User: The target is an AlpA family phage regulatory protein from Acinetobacter: MSGPYLKTTEVGQRYGGVSGRTLHRWQQTRDFPKPAISYRGGASLWKIEDLEDWEQKQFTQLGTA

The starting binder is a nanobody, numbered sequentially along its chain: QVQLVESGGGLVQAGGSLRLSCAASGFTISTYDSRWYRQAPGKEREWVAAIMANSGNTYYADSVKGRFTISRDNAKNTVYLQMNSLKPEDTAVYYCNVSNRFTPGPPEEYWGQGTQVTVSA

Predicted structure:
């Protein structure tokens, strides 16, 4: 596997220990990026660049009350 | 009591520098994502810079990239915004914000009262 990719558990730890279930839910509720690579019955891999792009978009929003 | 207090604003000539501080009390600032926003008269509040809780990654609005630097001193429980090469269009009230939007749990968000930055031509 070439380039900077993170497995589900590594992505979860990036966000303070969120579960894979939460990451899946964020894809539906917060436009969290889908994995760049997803094997049938196997691991999901996210590009770090896609995570950073999503993070920047989240910062442009005003906070919620 | 949870509190964020901004300081360091003032009047400065174009091309000058200021450093803003955002001191947290009642909580540990490093466990939250921290942001600076600004609001100029008659304009919508806009995001300026952010530093993430865990990774410490920093992000900037295009209008300030290369001129502003966000940083955090965990021992002082304080976030800073170093502003260099200031322009009159940087004139605004600057607000510190912290939130836990990227971590599990109920959403929390705190704002400071703001500090005025005025850049004269």
């Amino acid at each position: 596997m070439s380039g900077p990719y993170l497995k589900t558990t590594e992505v979860g730890q990036r966000y303070g220990g969120v579960s894979g279930r939460t990451l899946h839910r964020w894809q539906q509720t917060r436009d969290f990026p889908k994995p760049a690579i997803s094997y049938r019955g196997g691991a999901s891999l996210w590009k770090i660049e896609d995570l950073e792009d999503w993070e920047q978009k989240q910062f442009t929003q005003l906070g919620t009350a | 009591q949870v509190q964020l207090v901004e300081s360091g604003g003032g009047l400065v000539q174009a091309g000058g520098s200021l450093r803003l501080s955002c001191a947290a009390s009642g909580f540990t600032i490093s466990t939250y994502d921290s942001r600076w926003y600004r609001q100029a008269p008659g304009k919508e509040r806009e995001w300026v810079a952010a530093i993430m809780a865990n990774s410490g990654n920093t992000y900037y609005a295009d209008s300030v990239k290369g001129r502003f630097t966000i940083s955090r001193d965990n021992a002082k429980n304080t976030v800073y915004l170093q502003m260099n090469s200031l322009k009159p269009e940087d004139t605004a009230v600057y607000y510190c914000n912290v939130s836990n939007r990227f971590t599990p749990g109920p959403p929390e968000e705190y704002w400071g009262q703001g500090t005025q930055v005025t850049v004269s031509a």

Reply: All structures and outcomes here are computed predictions, not measurements.

User: The binder's CDR3 residue Glu109 only grazes target Gly63. Does Glu109Asp make the association less stable?

Reply: No, predicted stability is about the same. Asp109 has no lasting contact, so this position probably contributes little, although the backbone of binder Thr103 gains a hydrogen bond to target Arg30. The starting design remains the reference.

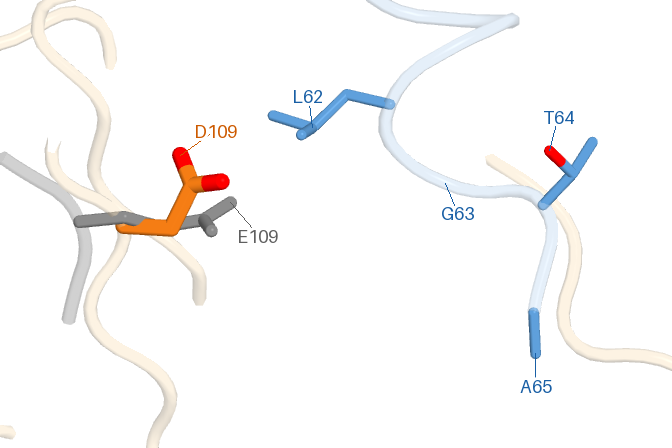
Glu109Asp near target Gly63 and Thr64, with the old side chain gray, the new one orange and target residues blue. Dashes in these pictures mark polar contacts in a single prediction; some don't hold up in repeat predictions, and the text doesn't count them.

User: Phe102, in the binder's CDR3, rests against target Tyr15, Trp54, Glu55, Gln58 and Phe59. Does binding get worse or better with Phe102Met?

Reply: Neither, by the prediction. Methionine meets the same residues, suggesting that this site accepts a hydrophobic side chain without a ring. The reference is unchanged.

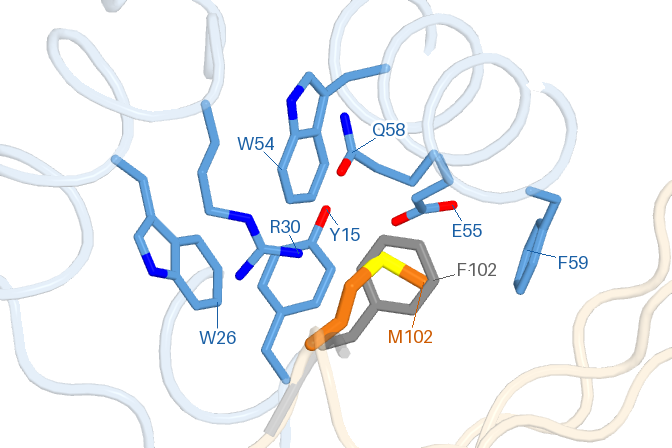
Phe102Met among target Tyr15, Trp54 and Phe59.

User: The binder's CDR2 residue Tyr59 hydrogen-bonds to target Glu55 and lies against Glu55, Gln56 and Phe59. True or false: with Tyr59Leu, the design no longer binds as well as the reference.

Reply: True, it is predicted to bind less well, and the edit is dropped. No reliable pose emerges, but leucine lacks both the ring and the hydroxyl, and either could matter.

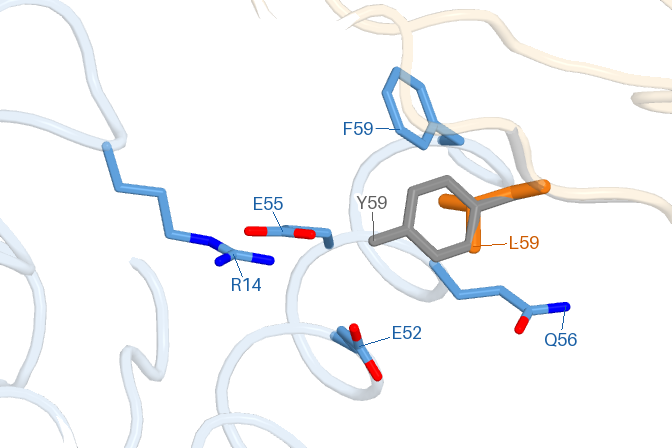
Tyr59Leu, overlaid on the earlier design's pose, near target Glu55, Gln56 and Phe59.

User: In the binder's CDR3, Arg101 hydrogen-bonds to target Gln58 and, through its backbone, to target Arg30, whose positive charge lies close to its own. Would one anticipate weaker binding with Arg101Ile?

Reply: No, better binding is predicted. Ile101 keeps the backbone bond and meets target Phe59 and Leu62, while binder Arg35 also reaches that leucine. Trading charge repulsion for hydrophobic contact probably helps. This design becomes the reference.

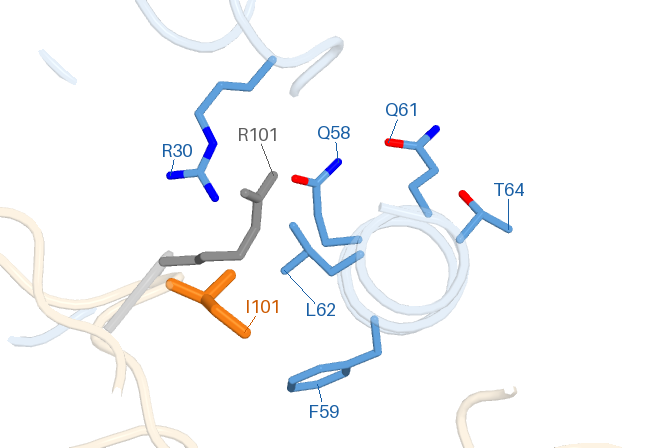
Arg101Ile beside target Arg30, Phe59 and Leu62.

User: Rate Phe102Leu together with Pro107Tyr. Binder Phe102 occupies the site around target Tyr15 and Trp54, while Pro107, also in CDR3, has no consistent partner.

Reply: Beneficial, as modelled, and both edits carry forward. Leu102 keeps the same neighbors, and Tyr107 finds no steady contact. Binder Arg35 and Tyr37 gain hydrogen bonds to the backbone of target Phe59, and Tyr37 also to that of target Gln61, though some packing elsewhere is lost. Leucine may let the binder settle better, but this design cannot separate the edits.

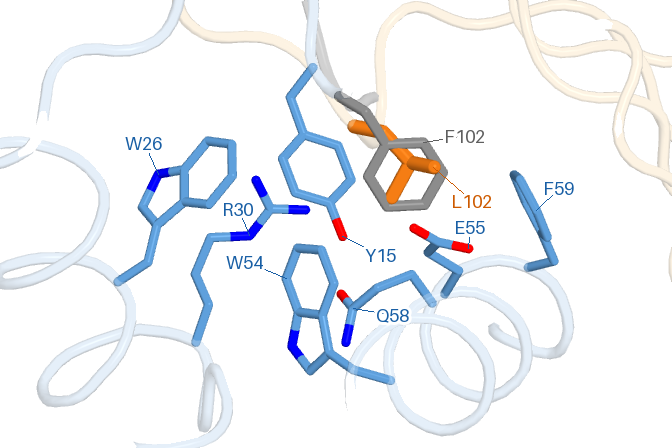
Phe102Leu among target Tyr15, Trp54 and Phe59.

User: The binder's CDR3 residue Pro104 leans on target Val18. Does Pro104Ala make the association less stable?

Reply: No, the modelled association becomes more stable, making this the reference. Ala104 only brushes target Val18, Thr22 and Trp26, so the contacts do not explain the gain.

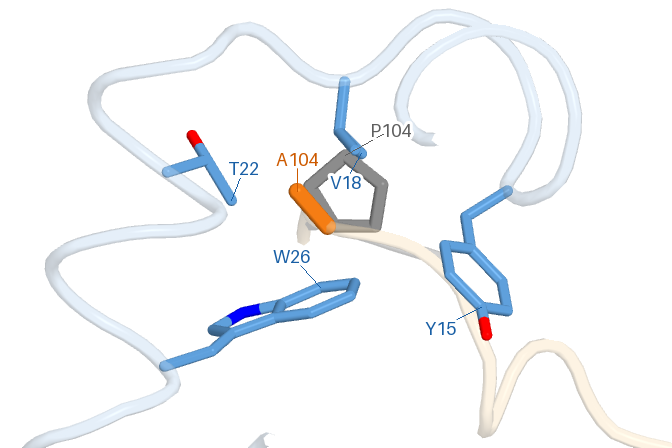
Pro104Ala near target Val18, Thr22 and Trp26.

User: Binder Tyr59 now touches target Glu52, Glu55 and Phe59, still hydrogen-bonding to Glu55. Is binding worse or better with Tyr59Glu?

Reply: Far worse, according to the prediction, so the reference stands. The binder cannot be placed with confidence. Glutamate removes the ring and would bring negative charge toward the target's glutamates, probably repelling them.

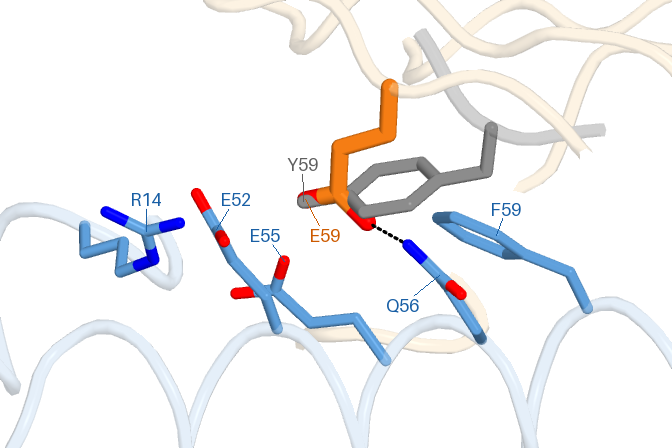
Tyr59Glu near target Glu52, Glu55 and Phe59.

User: Binder Leu102 contacts target Tyr15, Trp54, Glu55, Gln58 and Phe59. True or false: reverting it with Leu102Phe weakens binding.

Reply: True, weaker binding is predicted, and leucine stays. Phenylalanine has the same partners, but hydrogen bonds are lost from binder Tyr37 to the target's Phe59 backbone and from binder Glu109 to target Thr64. Since binder Tyr107 is still present, this supports a benefit from leucine itself, perhaps through its smaller size.

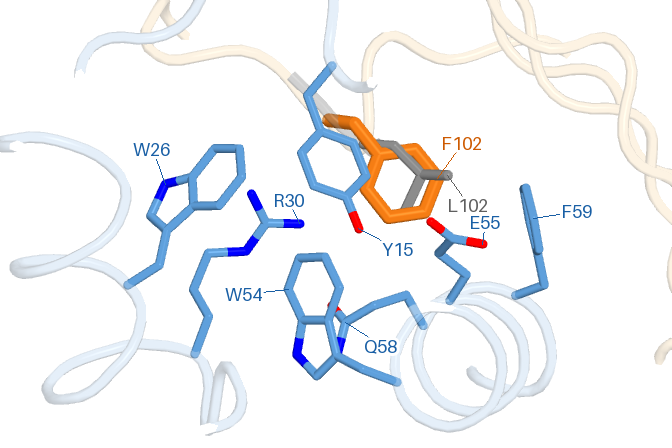
Leu102Phe among target Tyr15, Trp54 and Phe59.

User: At that same site, would one anticipate Leu102Ile binding less well than the reference?

Reply: Yes, weaker binding is expected, so the edit is set aside. Isoleucine touches the same residues, and binder Met52 and Ala104 even gain contacts with target Tyr15. That does not account for the loss; branching nearer the backbone may fit less comfortably.

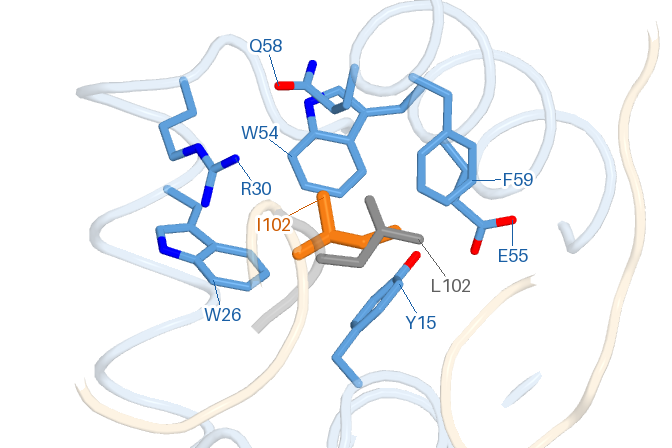
Leu102Ile among target Tyr15, Trp54 and Gln58.

User: The binder's CDR2 residue Met52 lies against target Glu55 and Phe59, and its CDR3 residue Thr103 hydrogen-bonds to the backbone of target Tyr15. Rate Met52Ala with Thr103Gly.

Reply: Beneficial to predicted binding, and both enter the reference. Ala52 still touches target Phe59, and the Gly103 backbone bonds to target Arg30. Binder Asn54 now rests on target Arg14 and bonds to its backbone, while binder Asn57 bonds to target Glu52. Smaller residues may let the loops approach more closely, though neither edit can be credited alone.

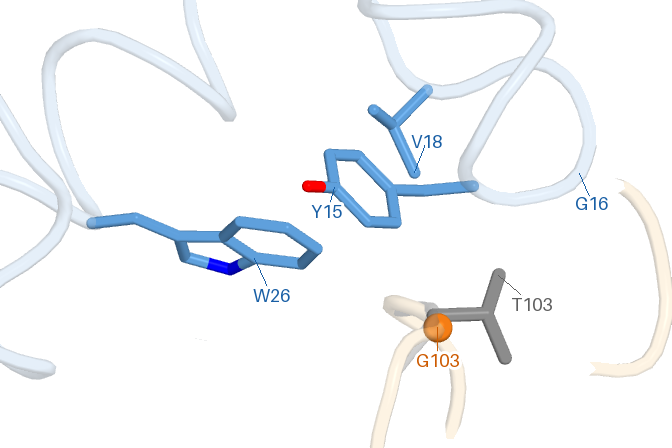
Thr103Gly near target Tyr15, Val18 and Trp26.

User: Ser55, in the binder's CDR2, hardly reaches target Arg14. Does Ser55Asp make the association less stable?

Reply: Yes, predicted stability falls, and serine stays. Asp55 forms a salt bridge with target Arg14, and binder Trp111 meets target Gly63, so the contacts leave the decline unexplained. An ion pair may not repay the cost of stripping water from its charges.

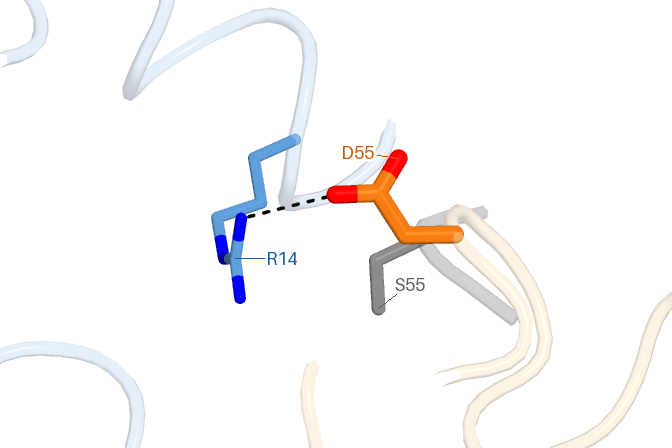
Ser55Asp beside target Arg14.

User: In the binder's CDR2, Ala50 touches target Phe59, while Tyr59 spans target Glu52, Glu55, Gln56 and Phe59. Does binding get worse or better with Ala50Pro plus Tyr59Asn?

Reply: Much worse, as computed, and neither is kept. Pro50 still touches target Phe59, but Asn59 reaches only target Gln56, hydrogen-bonding to it, and binder Asn57 loses its bond to target Glu52. Losing tyrosine's broad contact is a likely cause, though proline could also strain the backbone.

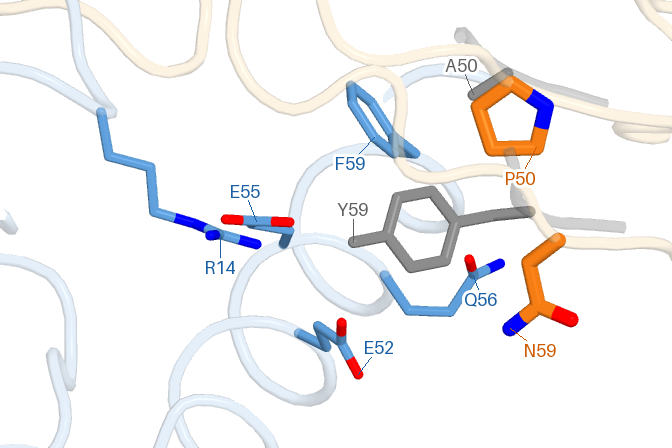
Tyr59Asn and Ala50Pro near target Glu55, Gln56 and Phe59.

User: Binder Ile101 sits against target Gln58 and Phe59, its backbone bonded to target Arg30. True or false: Ile101Tyr binds less well than the reference.

Reply: True, by the prediction, so isoleucine remains. Tyr101 keeps the backbone bond but lies against target Arg30 and Leu62 instead. Binder Arg35 loses its bond to target Phe59, and binder Leu102 loses target Tyr15 and Glu55. The ring probably disturbs the neighboring fit.

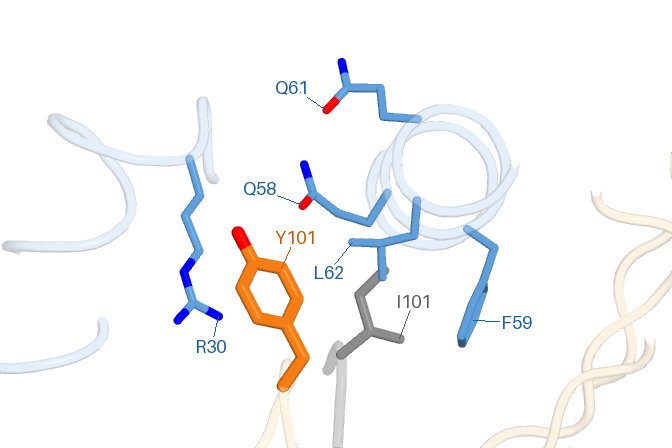
Ile101Tyr beside target Arg30, Phe59 and Leu62.

User: The binder's CDR1 residue Asp33 touches target Phe59. Would one anticipate weaker binding with Asp33Val?

Reply: Yes, far weaker binding is predicted, and the edit is discarded. Valine still touches target Phe59, but binder Asn54 loses its hold on target Arg14. Aspartate may help position CDR2, although the contacts do not establish this.

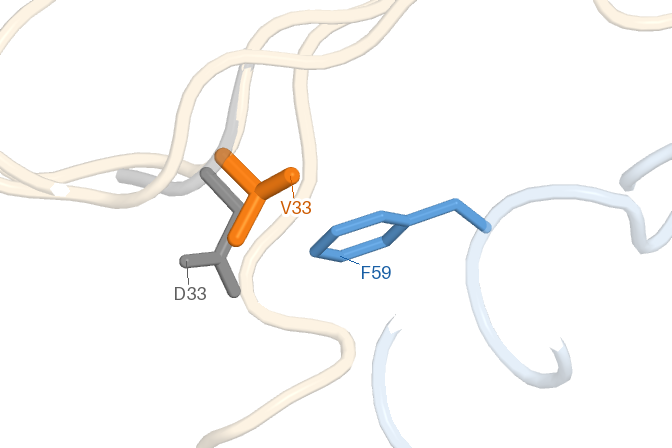
Asp33Val beside target Phe59.

User: Rate Tyr59Glu combined with Glu109Asn. Binder Tyr59 lies along the target helix around Glu55, and binder Glu109 skims target Gly63.

Reply: Very harmful, as predicted, so the reference holds. There is no dependable pose to inspect. Tyr59Glu was already very damaging alone and probably suffices to explain this.

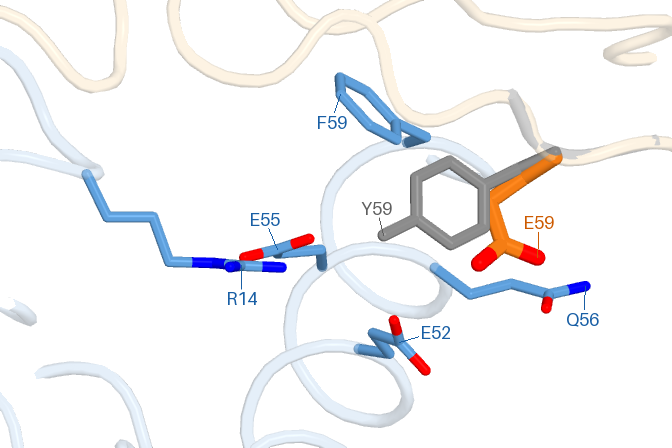
Tyr59Glu, overlaid on the earlier design's pose, near target Glu52, Glu55 and Phe59.

User: Binder Ala52 touches target Phe59, and the backbone of binder Gly103 bonds to target Arg30. Do Ala52Lys and Gly103Thr together make the association less stable?

Reply: Yes, much less stable in the prediction, and both are dropped. Lys52 bonds to the backbone of target Arg14 and meets target Tyr15, Glu55 and Phe59, but Thr103 only grazes target Tyr15, Trp26 and Arg30. Binder Asn54 and Asn57 lose their hydrogen bonds to the target. Added bulk may push the loops away, though each edit's share is unknown.

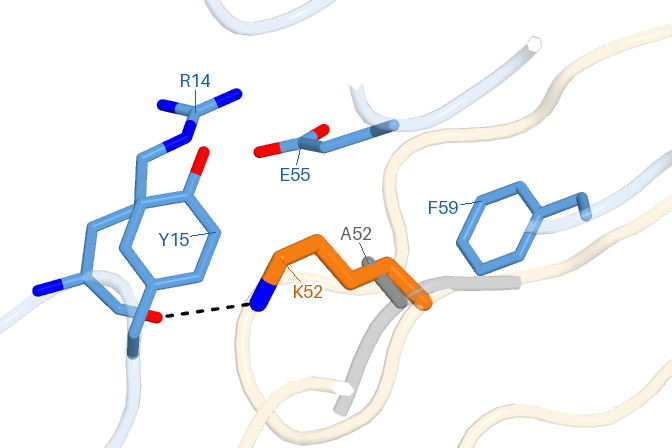
Ala52Lys near target Arg14, Tyr15, Glu55 and Phe59.

User: Which design is best overall?

Reply: The one carrying Met52Ala, Arg101Ile, Phe102Leu, Thr103Gly, Pro104Ala and Pro107Tyr, which has a confidently modelled interface and is predicted to bind far better than the start: QVQLVESGGGLVQAGGSLRLSCAASGFTISTYDSRWYRQAPGKEREWVAAIAANSGNTYYADSVKGRFTISRDNAKNTVYLQMNSLKPEDTAVYYCNVSNILGAGPYEEYWGQGTQVTVSA

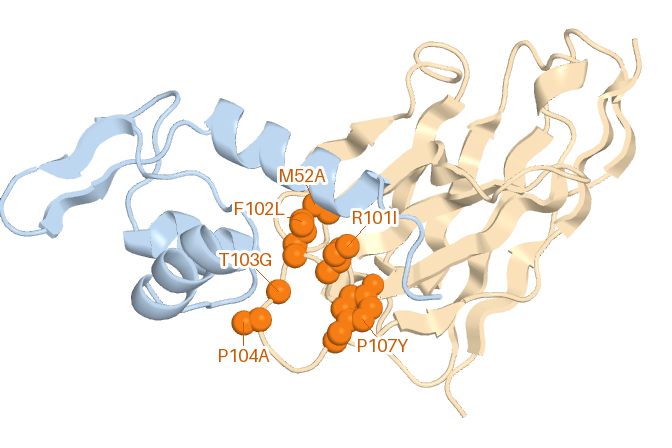
The final complex, with the target pale blue, the binder pale orange and side chains that differ from the start as orange spheres.

User: What does this target want from a binder?

Reply: The predictions favor surrounding target Phe59 with binder Asp33, Arg35, Trp47, Ala50, Ala52, Tyr59, Ile101 and Leu102. Around that core, binder Tyr37, Asn54 and Asn57 supply hydrogen bonds, and the CDR3 backbone engages target Arg30.

On the binder, they favor tyrosine at 59, aspartate at 33, aliphatic isoleucine at 101 and leucine at 102, alanine at 104, and small residues at 52 and 103, tested only as a pair. Tyr107 has no demonstrated benefit of its own.

They disfavor replacing binder Tyr59, especially with an acid beside the target's glutamates, and placing arginine or tyrosine at 101. They also disfavor phenylalanine or isoleucine at 102, valine at 33, added bulk at 52 and 103 together, and aspartate at 55, despite its salt bridge.